Mutating a nanobody against a bacterial cyclopropane-fatty-acyl-phospholipid synthase

The target is bacterial cyclopropane-fatty-acyl-phospholipid synthase, represented by this sequence: MGVDYQKITEEILELAGMKINGSAPWDIQVHNKEFFKRVISEGELGIGESYVDGWWDAEKIESIYR

The starting nanobody, numbered sequentially rather than by an antibody scheme, is: QVQLQESGGGLVQAGGSLRLTCALSERTDSTLVLGWFRQPPGKEREFVASLIPIFGLIHYTDSVKGRFTISRDNAENTLYLQMNSLKTEDTAVYYCAALVLLDRRTFETKKYWGQGTQVTVSS

Predicted complex (target, then binder):
């Protein structure tokens, strides 16, 4: 039984006012499901590097950064 | 078992400032998200601001961006919301919330809410 990385990532983002693959400009669009394990495992580095790798994007990325 | 207690609410004129404080009962090195929500009169509770330590991110709802600042003091185990340039539409009960990681092996989590503090902005 492995950790459900998608579930925990969704719980984090939900309380932070964001959705995975939602329609709001700050919502995270995920293109590679390995994103979830990477960001939970690597934290800030994981989210930054997975963005560079094209694994996720957001319409207003600056609204969720800083 | 984390308890959250808000304070700093009150009555203020439009254009004024308030600082809300949320005291957490325990030091939680495993806090995944800290946030502020508000419930305006007759409306559903809505998101205001969040701080996501694990990702190094801060997020604000559009209506407060540039006027409100979320921050925390790890030594005092306290979350803050500095509210500047207040408007009558900011009138609401403000709640703090935390998502805490209970078990690092299973990633079991728990969400905690404060009791709320009233903010009333008069014109």
């Amino acid at each position: 039984m492995g950790v459900d990385y998608q579930k925990i990532t969704e719980e984090i983002l939900e309380l932070a006012g964001m959705k995975i693959n939602g329609s709001a400009p700050w919502d995270i669009q995920v293109h590679n499901k390995e994103f979830f394990k990477r960001v939970i495992s690597e934290g800030e580095l994981g989210i930054g590097e997975s963005y560079v790798d094209g694994w996720w994007d957001a319409e207003k990325i600056e609204s969720i950064y800083r | 078992q984390v308890q959250l207690q808000e304070s700093g609410g009150g009555l203020v004129q439009a254009g004024g400032s308030l600082r809300l404080t949320c005291a957490l009962s325990e030091r939680t090195d495993s806090t995944l998200v800290l946030g502020w929500f508000r419930q305006p009169p007759g409306k559903e509770r809505e998101f205001v601001a969040s701080l996501i330590p694990i990702f190094g991110l801060i997020h604000y709802t559009d209506s407060v961006k540039g006027r409100f600042t979320i921050s925390r003091d790890n030594a005092e185990n306290t979350l803050y919301l500095q509210m500047n340039s207040l408007k009558t539409e900011d009138t609401a009960v403000y709640y703090c919330a935390a998502l805490v990681l209970l078990d690092r092996r299973t990633f079991e989590t728990k969400k905690y809410w404060g009791q709320g503090t009233q903010v009333t902005v008069s014109s």

All structures and binding outcomes here come from computation, not from experiment.

The starting nanobody is the first template. Its T31 has no stable target contact, and its L57 rests on target Y65. What does T31S/L57M do?

Prediction: Predicted binding is essentially unchanged, and the template stays. S31 also lacks a partner, while M57 lies against target I64, apparently trading one hydrophobic contact for a comparable one.

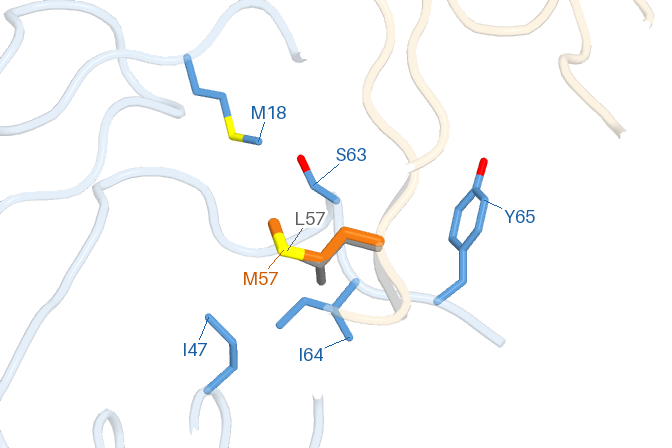
L57M near target I64 and Y65, with the old side chain gray, the new one orange and target residues blue. Only one of the repeated predictions is pictured each time, with dashes for its possible hydrogen bonds; only those that persist from model to model count as bonds in the text.

L57 meets target Y65, and A97 in CDR3 meets target L15. How does L57T/A97V fare?

Prediction: The mutant is less likely to bind, by the model. T57 contacts target I64 and V97 keeps target L15, but nearby packing shifts and S50 loses its hydrogen bond to the backbone of target A16. Either the shorter, more polar threonine or the bulkier valine could be responsible.

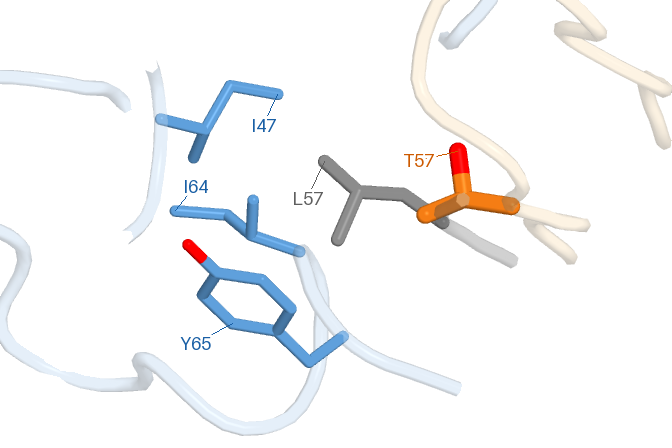
L57T beside target I47, I64 and Y65.

S30 and P53 have no lasting contacts, while F107 in CDR3 leans on target V3 and I40. What follows from S30G/P53V/F107G?

Prediction: Predicted binding is greatly improved, and this mutant becomes the template. G107 only grazes target V3 and I8, while I54 picks up target I40. H59 replaces S50 in hydrogen bonding to the backbone of target A16. Removing the ring may let CDR2 settle more favorably, though no single mutation can be credited.

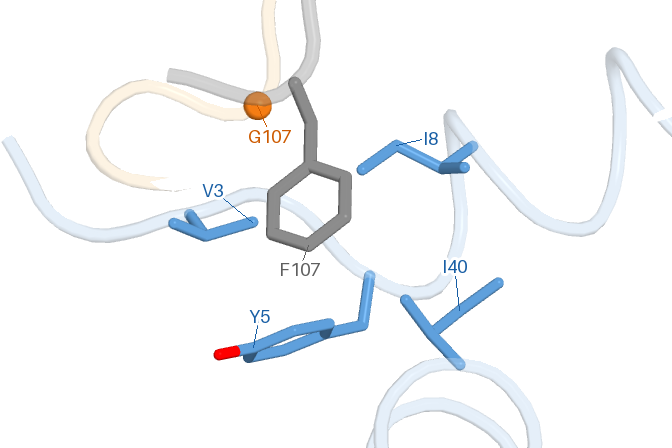
F107G with target V3, Y5, I8 and I40.

V33 touches target I12 and L15, A97 touches that same leucine, and R104 brushes target V3 and I40. What is the effect of V33F/A97D/R104N?

Prediction: Predicted binding is sharply reduced. F33 contacts target L15 and A16 but not I12, D97 scarcely reaches target L15, and N104 skims target V3. A carboxylate beside leucine is probably costly, and the phenyl ring may be too large for this spot.

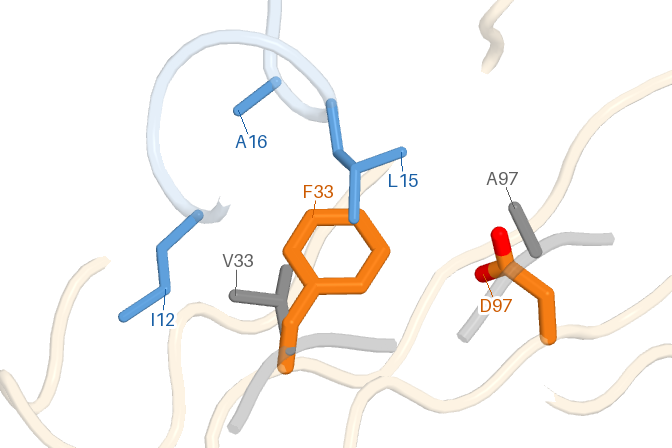
V33F and A97D around target I12, L15 and A16.

G56 lightly touches target E44 and R66, and T106 grazes target V3. T109 sits on target I8 and hydrogen bonds to target E11. What happens with G56W/T106S/T109I?

Prediction: By the model, binding is much less likely. W56 finds no stable partner, S106 still grazes target V3, and I109 touches target I8 and E11 without the hydrogen bond. K111 gains a salt bridge to target E11, but I54 loses its backbone hydrogen bond to target E44 and its contact with target I40. Replacing glycine may distort CDR2, adding to the loss of the T109 hydroxyl.

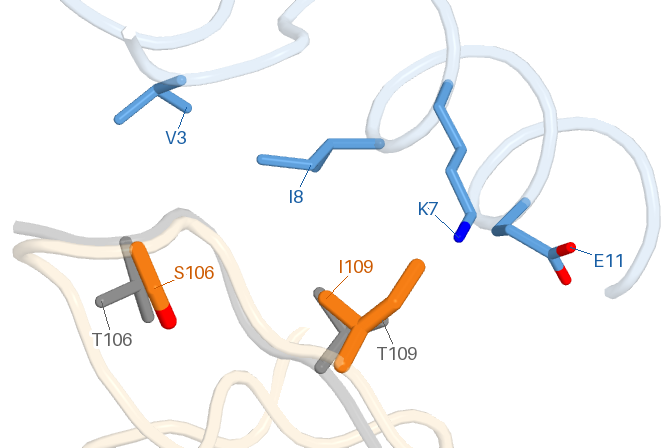
T109I and T106S with target V3, K7, I8 and E11.

S50 contacts target A16, I58 contacts target R66, and L99 lies across target E11 and I12. How does S50T/I58T/L99D compare with the template?

Prediction: Predicted binding is greatly reduced. The mutant cannot be placed reliably on the target, so no contacts explain the result. One plausible cause is that D99 brings a negative charge toward target E11 while giving up hydrophobic packing.

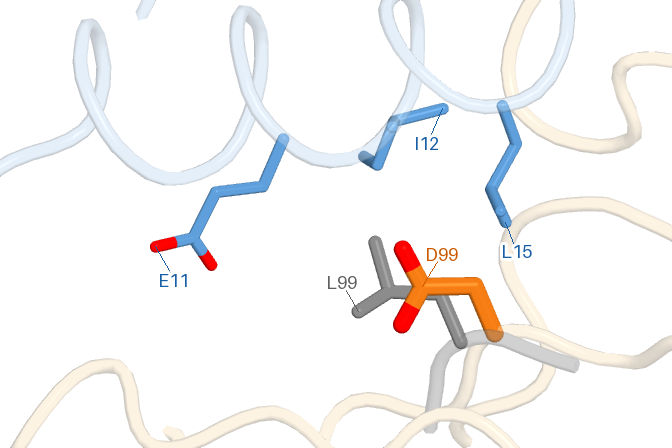
L99D near target E11, I12 and L15.

F55 nestles among target I12, V39, G43 and I47, and A97 adjoins target L15. What comes of F55Y/A97R?

Prediction: Predicted binding is reduced. Y55 loses target I12 but keeps the other contacts. R97 touches target L15, which nanobody W113 no longer reaches. The hydroxyl may suit this nonpolar patch poorly, and arginine may crowd out the tryptophan.

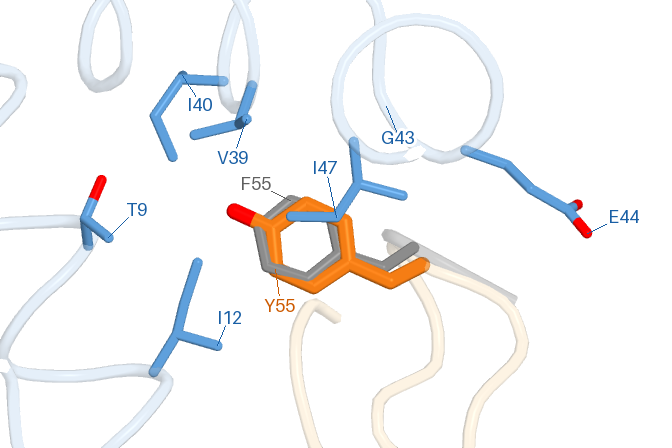
F55Y among target I12, V39, G43 and I47.

In this template L57 covers target I64 and Y65, L99 covers target E11 and I12, and G107 skims target V3 and I8. What does L57P/L99R/G107F do?

Prediction: The model finds this mutant far less likely to bind and gives no dependable complex. Proline could strain CDR2, arginine could fit badly beside target I12, and restoring F107 could undo part of the earlier gain.

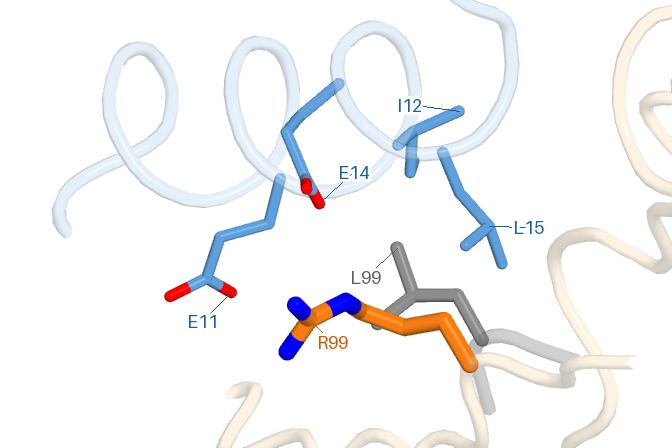
L99R alongside target E11, I12, E14 and L15.

V33 rests on target I12 and L15, and L57 on target I64 and Y65. How does V33A/L57G turn out?

Prediction: Predicted binding is strongly reduced, and the nanobody's placement is uncertain. Both mutations remove nonpolar surface, probably leaving two hydrophobic patches on the target less well covered.

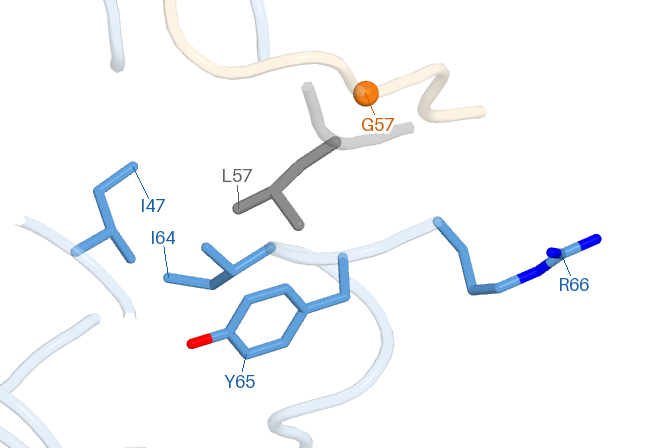
L57G with target I47, I64, Y65 and R66.

F55 contacts target I12, V39, G43 and I47, while R105 just reaches target V3. What is expected of F55G/R105Y?

Prediction: Binding is much less likely in the model. G55 makes only glancing contact with target E44 and I47, and Y105 remains marginal at target V3. Loss of the phenyl ring is the likely cause, and new contacts elsewhere, including I52 with target I12, do not appear to compensate.

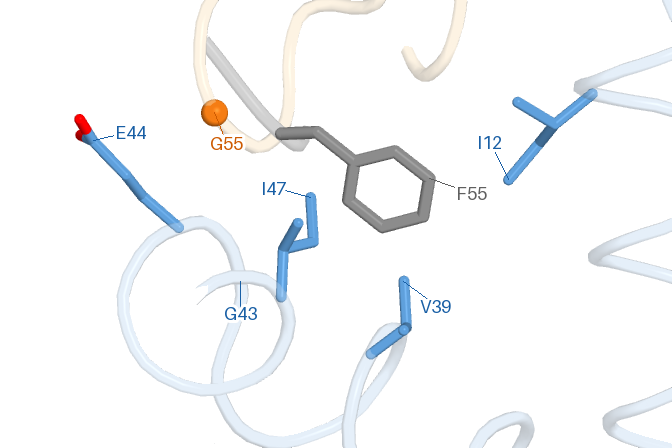
F55G amid target I12, V39, G43, E44 and I47.

V33 meets target I12 and L15, F55 occupies the patch around target V39 and I47, and I58 lies along target R66. What results from V33W/F55L/I58V?

Prediction: Predicted binding is reduced by a wide margin, with no trustworthy structure to inspect. Tryptophan may overfill position 33, while leucine and valine may underfill their sites.

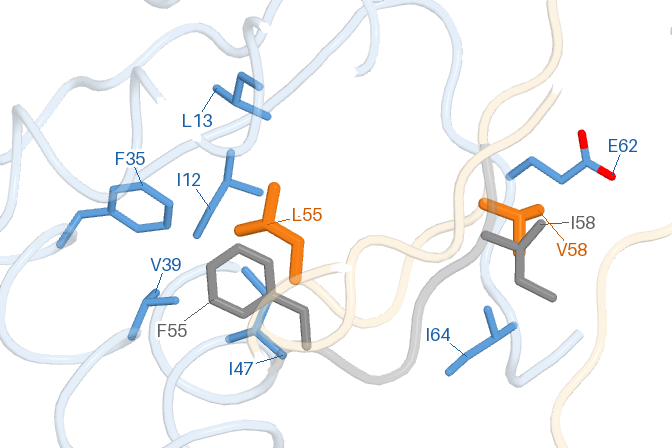
F55L and I58V with target I12, V39, I47 and I64.

L57 touches target I64 and Y65, and V100 in CDR3 has no consistent target contact. What does L57M/V100I bring?

Prediction: This mutant is more likely to bind, by the model, and becomes the template. M57 contacts target I64 alone and I100 has no stable partner, so the contacts do not explain the gain. L57M made little difference alongside T31S, so the benefit may come from I100 shaping CDR3, or from methionine fitting better in this background.

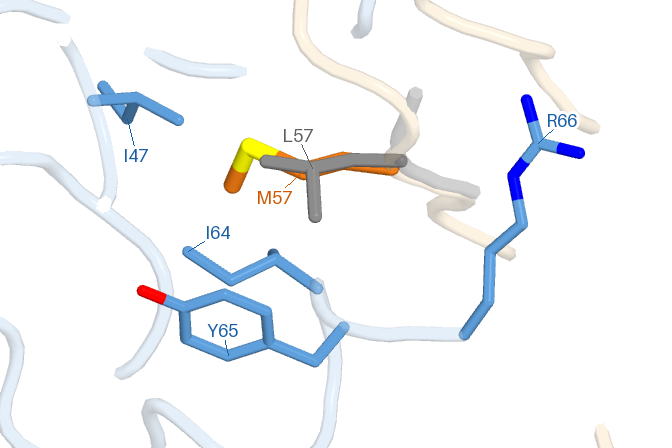
L57M next to target I47, I64, Y65 and R66.

F55 now sits against target I12, V39 and I47, while T109 touches target I8 and hydrogen bonds to target E11. How does F55Y/T109R fare?

Prediction: Predicted binding is greatly reduced, even though R109 keeps target I8 and forms a salt bridge with target E11. Y55 again loses target I12, which casts suspicion on tyrosine. The salt bridge may also be a poor substitute for threonine's compact hydrogen bond.

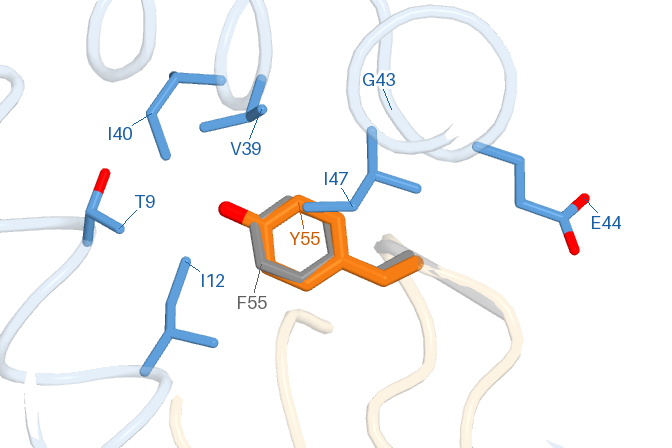
F55Y with target T9, I12, V39 and I47.

I54 contacts target I40 and shares a backbone hydrogen bond with target E44. H59 hydrogen bonds to the backbone of target A16 and touches target M18, W26 and I64, while T106 brushes target V3. What follows from I54Y/H59I/T106Y?

Prediction: The model makes binding far less likely. Y54 touches target I40 and hydrogen bonds to its backbone, but the bond to target E44 is gone. I59 retains only target I64, and Y106 stays peripheral. Isoleucine cannot match histidine's mix of ring packing and hydrogen bonding, which probably accounts for part of the loss.

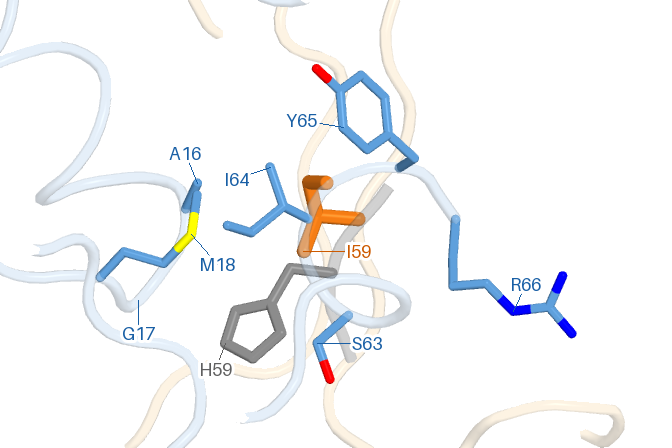
H59I near target A16, G17, M18 and I64.

A97 and K111 both lie against target L15. What is the effect of A97M/K111H?

Prediction: Predicted binding is sharply reduced, and no reliable arrangement emerges. Methionine may crowd target L15, and histidine lacks the long aliphatic stem that lysine can lay against it.

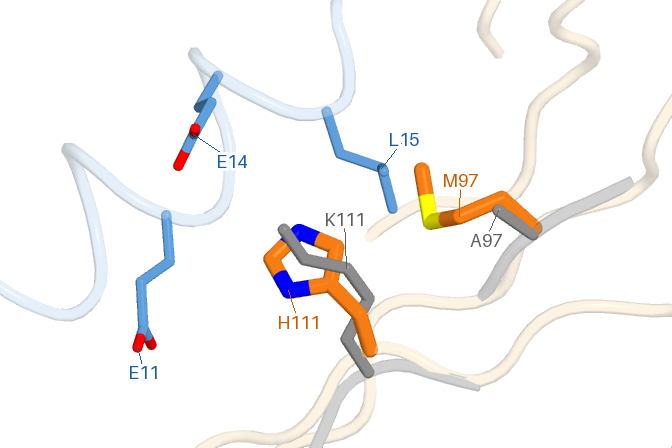
K111H and A97M, overlaid on the template's pose, with target E11, E14 and L15.

L32 rests on target I12, M57 rests on target I64, and R104 grazes target V3 and I40. What happens with L32G/M57G/R104A?

Prediction: The mutant is much less likely to bind, by the model, and its position on the target is unresolved. The glycines remove hydrophobic side chains and may also loosen CDR1 and CDR2.

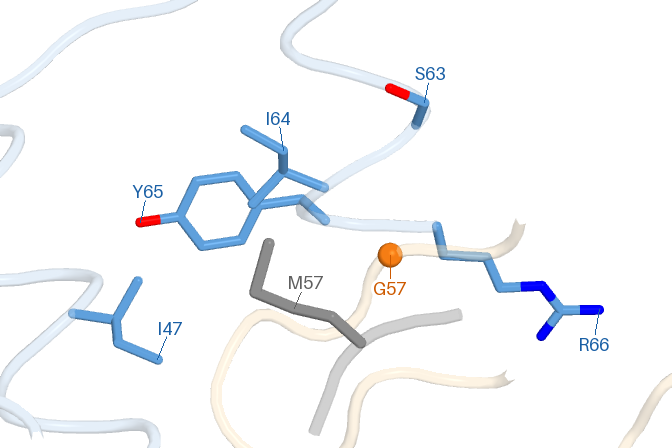
M57G beside target I47, I64 and Y65.

I52 contacts target A16, and L99 contacts target E11 and I12. How does I52W/L99I compare with the template?

Prediction: Predicted binding is heavily reduced, with no credible complex to show why. Tryptophan may not fit beside target A16, and isoleucine's branching near the backbone may disturb packing at position 99.

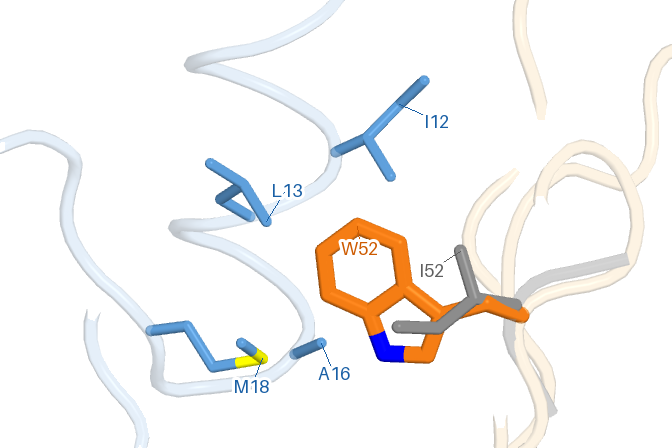
I52W with target I12, L13, A16 and M18.

The best design overall carries S30G/P53V/L57M/V100I/F107G. It has a confidently modelled interface and is predicted to be far more likely to bind than the start: QVQLQESGGGLVQAGGSLRLTCALSERTDGTLVLGWFRQPPGKEREFVASLIVIFGMIHYTDSVKGRFTISRDNAENTLYLQMNSLKTEDTAVYYCAALILLDRRTGETKKYWGQGTQVTVSS

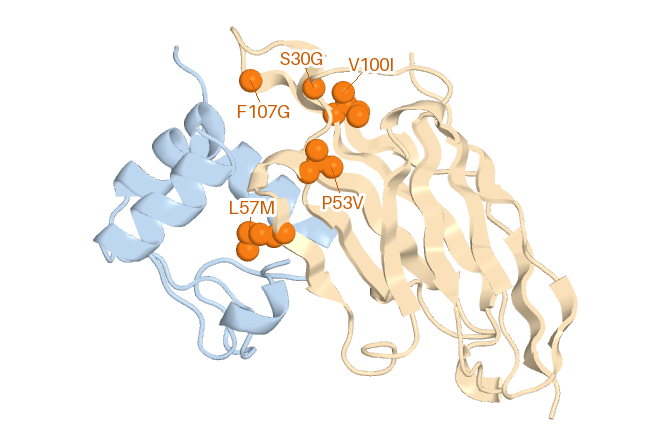
The whole final complex, with the target pale blue, the nanobody pale orange and side chains that differ from the start as orange spheres.

The predictions favor a binder that covers target I12, L15 and A16 with closely fitted, mostly nonpolar side chains. On the nanobody, that means aliphatic L32, V33, I52 and L99 and a small A97, supported by F37, F47, W113 and K111. They also favor phenylalanine at 55 against target I12, V39 and I47, and methionine or leucine at 57 against target I64.

The preferred polar contacts are hydrogen bonds from the I54 backbone to that of target E44, from H59 to the backbone of target A16, and from T109 to target E11. Glycine is favored at 107, at least together with G30 and V53.

The changes to avoid are aromatic bulk at 33, 52 or 56, larger residues at 97, charge at 97 or 99, glycine at 32 or 57, and replacement of F55, H59 or T109. New salt bridges to target E11 or E14 rescue none of the mutants that form them. Because every mutant combines mutations, these are inferred preferences rather than isolated effects.